# A nanobody against a small primase-like protein

An arginine near the end of a helix stands at the center of this site, offering a positive tip, a long aliphatic stem and a backbone open to hydrogen bonding. It belongs to the target, the small primase-like protein of Thermoplasmatales archaeon E-plasma, or possibly one domain of it. All structures and binding effects here are computed, and none is measured at the bench.

Target sequence: MQVPVLVEGNHDVEALREIGFKGHIIKINRGLSLDIFAEKIARNFPDVIILMDFDRKGKSIKERLVILLKSYGCNINGDLWDFIMKNYNIKSVEDIPWLVRKVLSDSEFGIKNRF

Starting nanobody (VHH): QVQLVESGGGLVRPGGSLRLSCAASGSLSSFNTLGWYRQAPGKQRELVARIYSNGRTHYADSVKGRFTISRDNAKNAVYLQMNSLKPEDTAVYYCNATNREDLDASYWGQGTQVTVSS

Computed backbone of the complex, before any changes:
């Protein structure tokens, strides 16, 4: 069972595909309350990776989803989100392809990041 | 078409045990998850227990330590062992299965009544 990545919108899906992510990506369903959406996700997946936007709104959504998903028995991995928030100044998952290109260019002397 | 049929409900005294069974018309390997939900009179349906295809389980806090969900792929069945039953466990219990390929598709049984009373 593959671990899905939760994102906010279509452009985020496109961004992850652009950098070569081939796994399952699920958009937040804006036609549902977060509670109903989280229950549906937890019903289908024991683990998820959460990758909301890196701004105040995205953090708020992430915090609410973490609480809801845990309450329904789903484990949440936010490590990539936390790493990007701590180390880089981008606002959106849509910006990740640019970030990856910049990091690879700047890492000419070291081990490349693997995402 | 997938069909789920629950059995094993009944009347039991507080402290007693019941084992619910859910027989499926299709292979259980076709489903992402199998689970038990319950609905007491005047209340919303709530999750009781869930088992994922990787074998991990999840239980509602109100039943942890008393209920055990299991699956038997050879018998094409899902079970809920209910021990130390309490009057507040009285409800109709429903089996649920989710489709591997369609997250919006899930299947529900007709339900089996469990009544815990003196």
């Amino acid at each position: 069972m593959q671990v899905p990545v939760l994102v906010e919108g279509n452009h985020d899906v496109e961004a992850l595909r652009e950098i070569g992510f081939k796994g399952h990506i699920i958009k937040i369903n804006r036609g549902l309350s977060l509670d109903i959406f989280a229950e549906k996700i937890a019903r289908n997946f024991p683990d998820v990776i959460i990758l909301m936007d890196f701004d105040r709104k995205g953090k708020s959504i992430k915090e609410r989803l973490v609480i809801l998903l845990k309450s329904y028995g789903c484990n949440i991995n936010g490590d990539l989100w936390d790493f990007i928030m701590k180390n880089y100044n981008i606002k959106s998952v849509e910006d990740i392809p640019w970030l990856v290109r910049k990091v690879l260019s700047d890492s000419e002397f070291g081990i490349k990041n693997r995402f | 078409q997938v069909q789920l049929v629950e059995s094993g409900g009944g009347l039991v005294r507080p402290g007693g045990s019941l084992r619910l069974s859910c027989a499926a018309s299709g292979s259980l390997s076709s489903f992402n998850t199998l689970g038990w939900y319950r609905q007491a009179p005047g209340k919303q349906r709530e999750l009781v227990a869930r088992i994922y295809s990787n074998g991990r389980t999840h239980y509602a806090d109100s039943v942890k330590g008393r209920f055990t969900i299991s699956r038997d792929n050879a018998k094409n069945a899902v079970y809920l062992q209910m021990n130390s039953l309490k009057p507040e466990d009285t409800a109709v219990y429903y089996c649920n299965a989710t489709n591997r390929e369609d997250l919006d598709a899930s299947y529900w049984g007709q339900g089996t009544q469990v009544t815990v009373s003196s």

Numbering runs sequentially along each chain, without an antibody scheme. The arginine is the target's Arg43, which shares its helix with Glu39, Lys40, Ala42 and Asn44. Phe45, Pro46 and Asp47 follow, and Ser71, Tyr72 and Gly73 lie alongside. Each step applies one or more swaps to the binder's running best, initially the starting sequence, and is judged against it.

## The CDR loops around the Arg43 helix

H58N, in CDR2, is computed to be unfavorable. The binder's His58 lies against the target's Tyr72 and Gly73, whereas the asparagine variant has no reliable placement. A small amide probably covers this patch less well than a ring does.

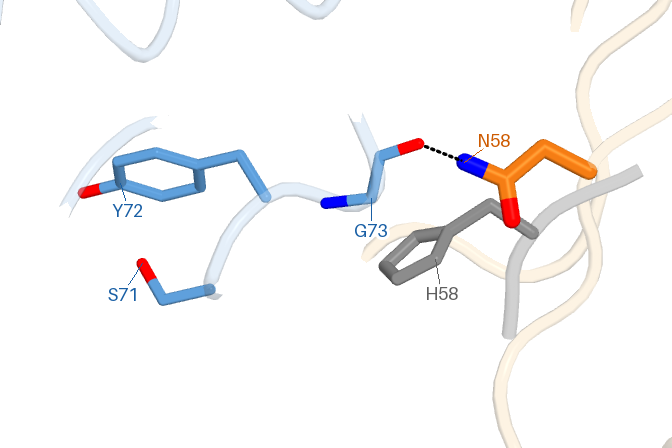
H58N near the target's Ser71, Tyr72 and Gly73, with the old side chain gray, the new one orange and target residues blue. These views use one predicted model apiece and draw its polar contacts as dashes; the text follows the consensus of the predictions, so the two can differ.

In CDR3, L103N is computed to be unfavorable. The binder's Leu103 nestles against the target's Ile26, Asn44 and Phe45, and with asparagine the docking becomes uncertain. The two side chains are similar in size, so polarity against a largely hydrophobic patch is the likely problem.

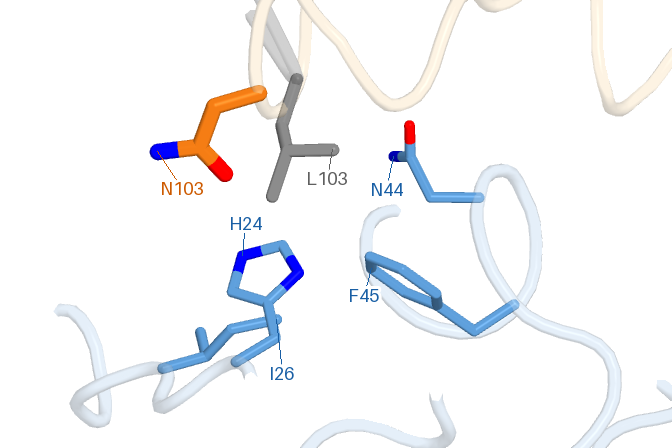
L103N with the target's His24, Ile26, Asn44 and Phe45.

Pairing N32T in CDR1 with R50D in CDR2 is computed to be unfavorable. The binder's Asn32 touches the target's Met1 and hydrogen-bonds to the Asn44 backbone. Its Arg50 forms a salt bridge with Glu39, bonds to the backbones of Ala42 and Tyr72, and leans on Arg43. The variant finds no convincing arrangement. Aspartate could repel Glu39, but the two swaps cannot be separated.

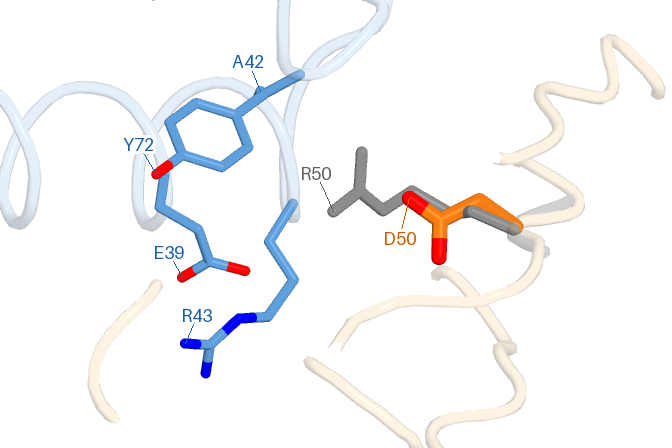
R50D laid onto the earlier pose, beside the target's Glu39, Ala42, Arg43 and Tyr72.

The CDR3 pair L103S and D104S is also computed to be unfavorable. Short serines replace both the binder's hydrophobic leucine and the aspartate that forms a salt bridge with the target's Lys40. Either loss could explain the poorly defined complex.

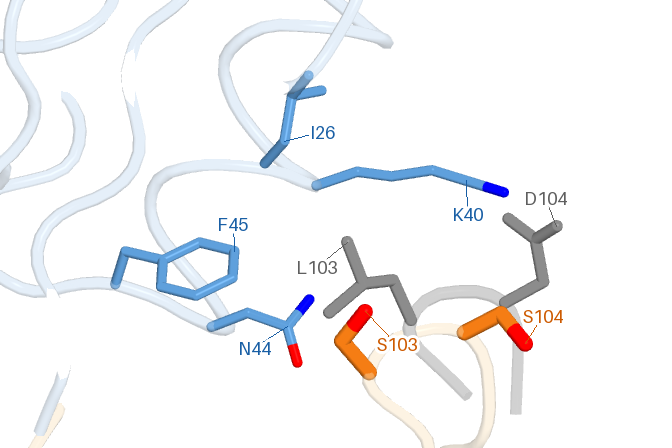
L103S and D104S with the target's Ile26, Lys40, Asn44 and Phe45.

L103A is computed to be unfavorable, again without a dependable pose. Alanine is nonpolar but probably too short to reach across the target's Ile26 and Phe45. Taken with the asparagine result, this suggests that the position needs both bulk and hydrophobicity.

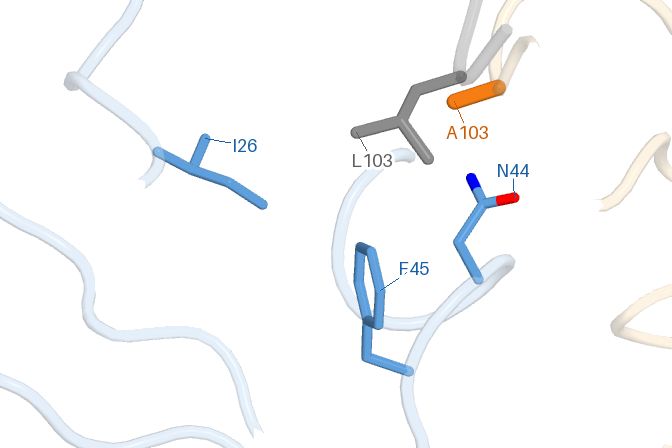
L103A with the target's Ile26, Asn44 and Phe45.

For Y52I, in CDR2, the change is computed to be unfavorable. The binder's Tyr52 spreads over the target's Asn44, Phe45 and Pro46 and hydrogen-bonds to the Ala42 backbone. Isoleucine has neither a flat face nor a side-chain donor, which may be why this variant cannot be placed with confidence.

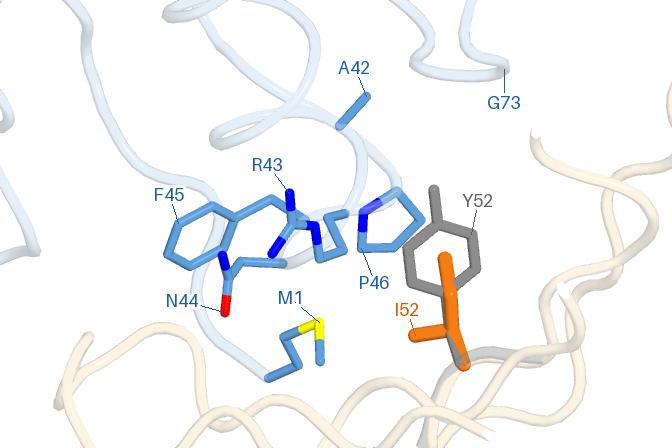
Y52I laid onto the earlier pose, near the target's Ala42, Asn44, Phe45 and Pro46.

T98A, in CDR3, is computed to be about neutral. Alanine keeps the threonine's contact with the target's Arg43 but gives up the packing and hydrogen bond with Asn44. Elsewhere, the binder's Tyr37 and Leu47 gain packing against Glu39 and Tyr72 respectively, while its Arg50 trades a hydrogen bond to Ala42 for simple contact. These shifts may cancel, and Thr98 stays.

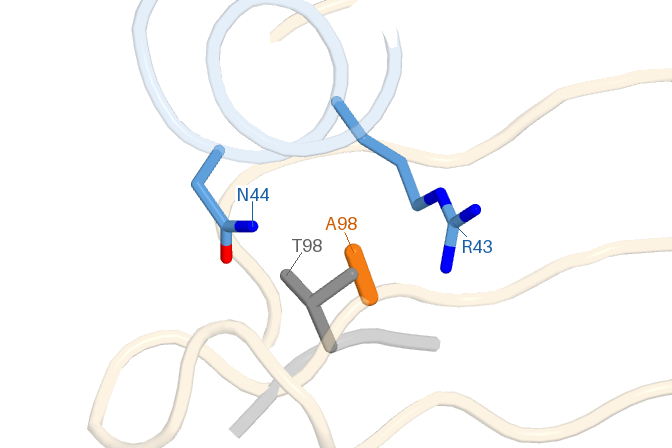
T98A beside the target's Arg43 and Asn44.

Together, the CDR1 swaps N32H and T33W are computed to be unfavorable. The binder's Thr33 sits against the target's Arg43 and hydrogen-bonds to its backbone, just as Asn32 does to that of Asn44. With rings at both positions, no clear pose emerges. Crowding is plausible, though neither swap is isolated.

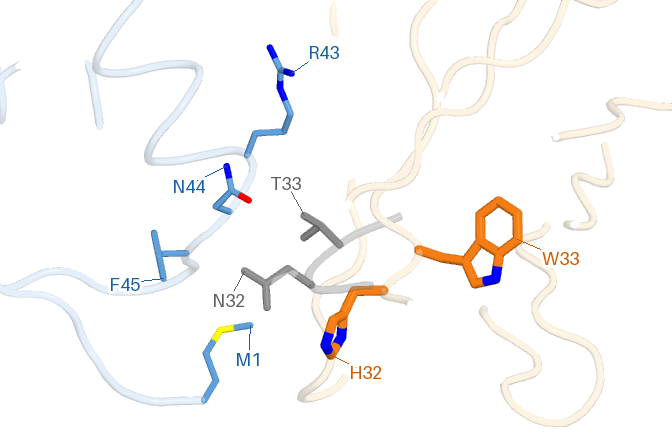
T33W and N32H laid onto the earlier pose, with the target's Met1, Arg43, Asn44 and Phe45.

Combining H58N with D104K is computed to be unfavorable. The binder loses its ring over the target's Tyr72, a positive charge replaces the partner of Lys40, and the placement is unreliable. Since H58N is unfavorable alone, the cost of the charge reversal remains unknown.

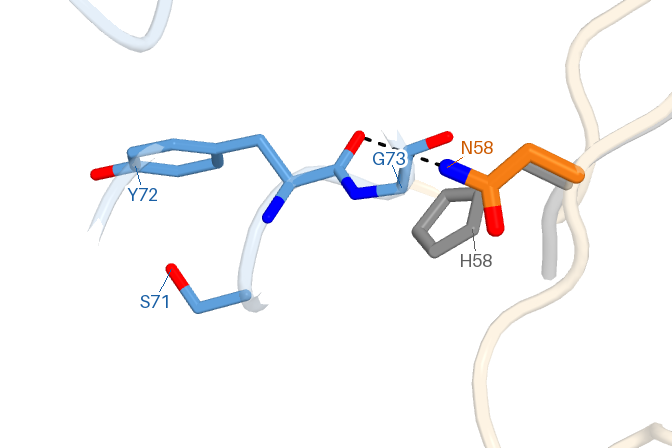
H58N with the target's Ser71, Tyr72 and Gly73.

## CDR2 along the Pro46 and Gly73 loops

Y52K is computed to be unfavorable and leaves the complex unresolved. Lysine can donate hydrogen bonds, but its flexible, charged chain is probably a poor substitute for a ring over the target's Phe45 and Pro46.

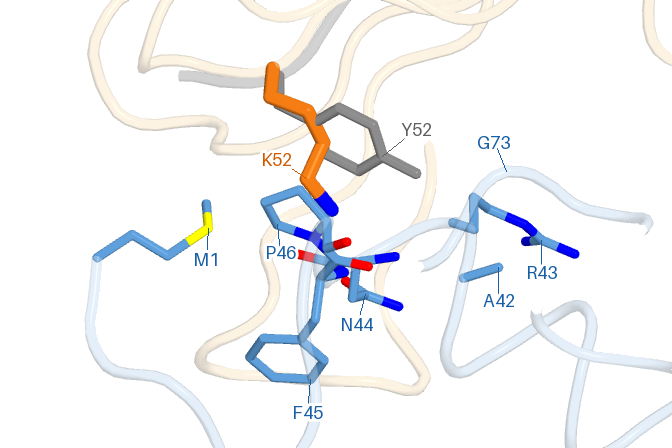
Y52K laid onto the earlier pose, near the target's Ala42, Arg43, Phe45 and Pro46.

Next, R56N is computed to be unfavorable. The binder's Arg56 runs along the target's Pro46, hydrogen-bonds to its backbone and forms a salt bridge with Asp47. Asparagine lacks both the reach and the charge, a likely reason its variant has no settled pose. The starting sequence is still the running best.

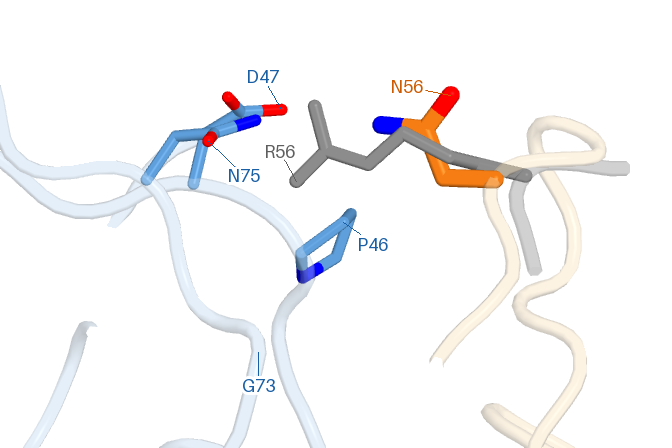
R56N with the target's Pro46, Asp47, Gly73 and Asn75.

T33S in CDR1 with H58Y in CDR2 is computed to be strongly favorable. The binder's Ser33 keeps the hydrogen bond to the target's Arg43 backbone while shedding the threonine's packing. Its Tyr58 covers Tyr72 and Gly73 as histidine does, and adds a hydrogen bond to the Ser71 backbone. That longer reach is an appealing explanation, but the gain belongs to the pair, and both swaps enter the running best.

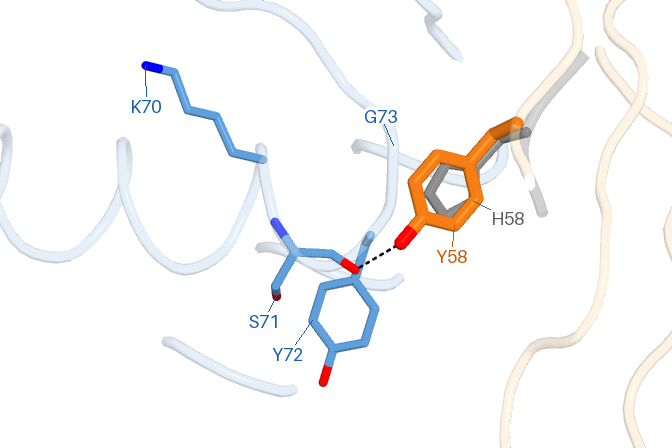
H58Y with the target's Lys70, Ser71, Tyr72 and Gly73.

On this background, Y52W is computed to be favorable. The binder's Trp52 retains the bond to the target's Ala42 backbone and the contacts with Phe45 and Pro46, exchanging Asn44 for Gly73. Its broad ring thus spans both loops, supplying the aromatic surface that isoleucine and lysine lack. This apparently outweighs a cost at the binder's Arg50, which loses its backbone bonds to Ala42 and Tyr72 and comes close to the like charge of Arg43. Trp52 is carried forward.

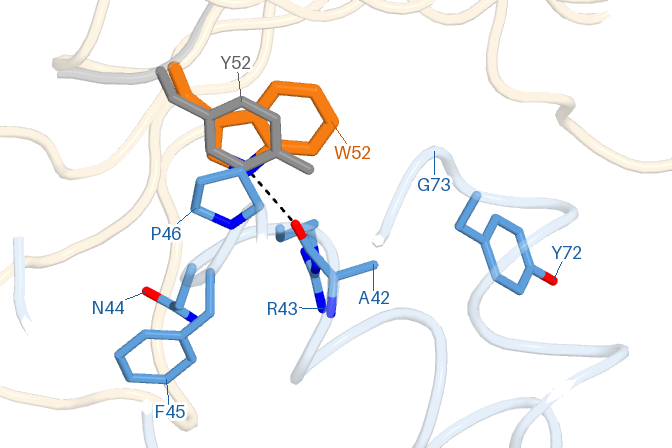
Y52W among the target's Ala42, Phe45, Pro46 and Gly73.

## CDR3 and CDR1 beside Arg43

Repeated on the current running best, T98A is computed to be favorable. Here the binder's Thr98 touches only the target's Arg43, as alanine does, so there is no Asn44 bond to lose. The binder's Asp104 gains a backbone hydrogen bond to Arg43, its Ser106 switches from hydrogen bonding to packing there, and its Arg50 no longer crowds that charge. The smaller side chain may let the neighbors settle around Arg43, and Ala98 is kept.

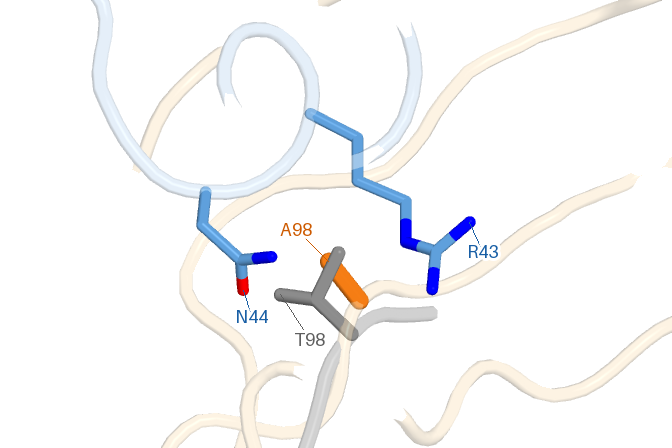
T98A next to the target's Arg43 and Asn44.

A105K, in CDR3, is computed to make little difference. Both alanine and lysine only graze the target's Arg43, so the added charge probably lies too far out to matter. The binder keeps Ala105.

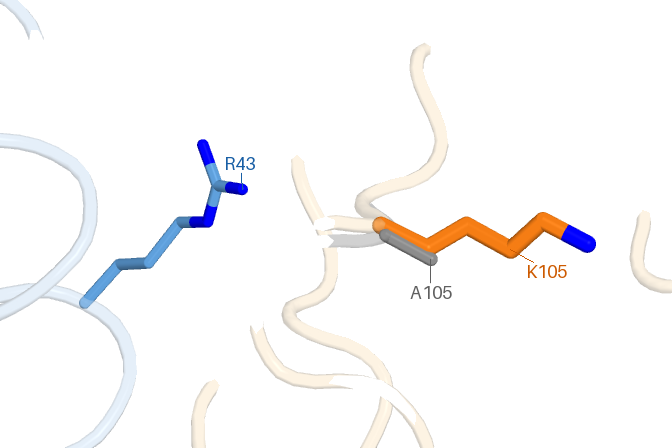
A105K beside the target's Arg43.

In CDR1, S33N is computed to be strongly unfavorable. The binder's serine hydrogen-bonds to the target's Arg43 backbone, while the asparagine variant cannot be docked convincingly. The longer amide may not fit where a compact hydroxyl does.

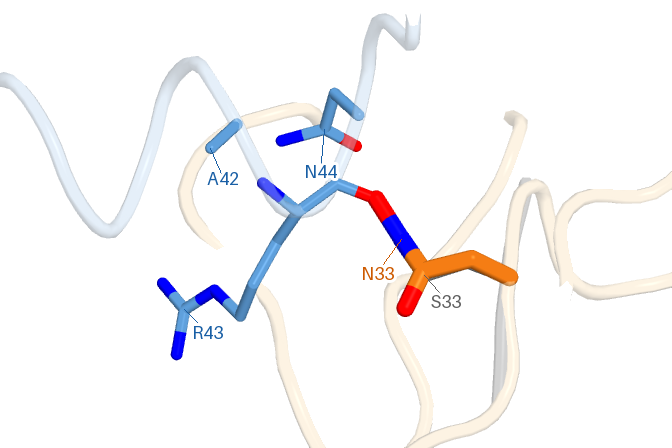
S33N with the target's Ala42, Arg43 and Asn44.

S33G is computed to be unfavorable. Glycine loses the hydrogen bond and hardly reaches the target's Arg43. The binder's Leu103 and Asp104 lose backbone bonds to Asn44 and Arg43 respectively, and its Ser106 loses its packing. Its Arg50 regains the Glu39 salt bridge but again nears the charge of Arg43. The serine hydroxyl seems to help hold this whole arrangement, and it stays.

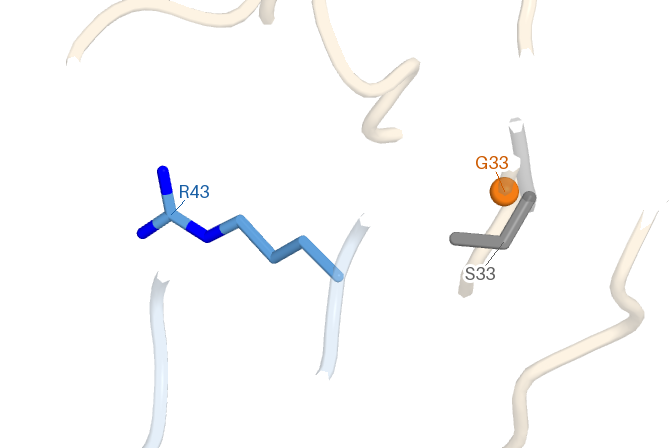
S33G next to the target's Arg43.

## The whole interface

The best design overall carries T33S, Y52W, H58Y and T98A. It is computed to be far more favorable than the start, with a confidently modelled interface.

Final sequence: QVQLVESGGGLVRPGGSLRLSCAASGSLSSFNSLGWYRQAPGKQRELVARIWSNGRTYYADSVKGRFTISRDNAKNAVYLQMNSLKPEDTAVYYCNAANREDLDASYWGQGTQVTVSS

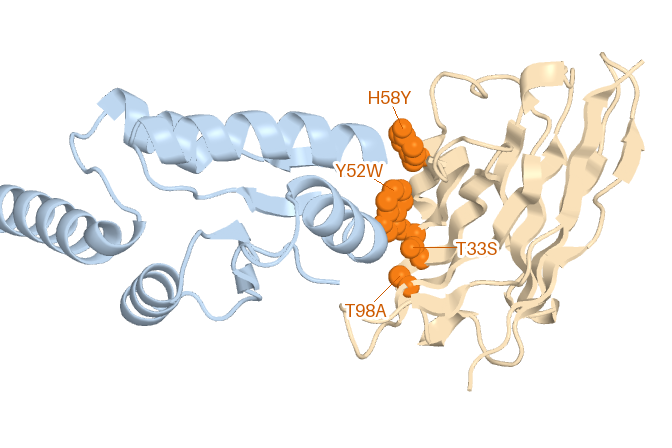
The final complex, with the target pale blue, the binder pale orange and the side chains that differ from the start as orange spheres.

The predictions favor a binder that surrounds the target's Arg43 and hydrogen-bonds to the exposed backbone nearby. Close to that arginine, they prefer a small hydroxyl at binder position 33 and, in the final setting, alanine at 98. Over the target's Phe45, Pro46, Tyr72 and Gly73, they prefer aromatic hydrogen-bond donors: tryptophan at 52 and tyrosine at 58, the latter tested only alongside Ser33. Binder position 103 suits a bulky hydrophobe such as leucine, and 56 a long cation reaching the target's Asp47. The binder's Asp104 pairs with Lys40, although it, Asn32 and Arg50 are never changed alone.

The predictions argue against nonaromatic residues at binder position 52, small or polar ones at 103, asparagine at 33, 56 or 58, and glycine at 33.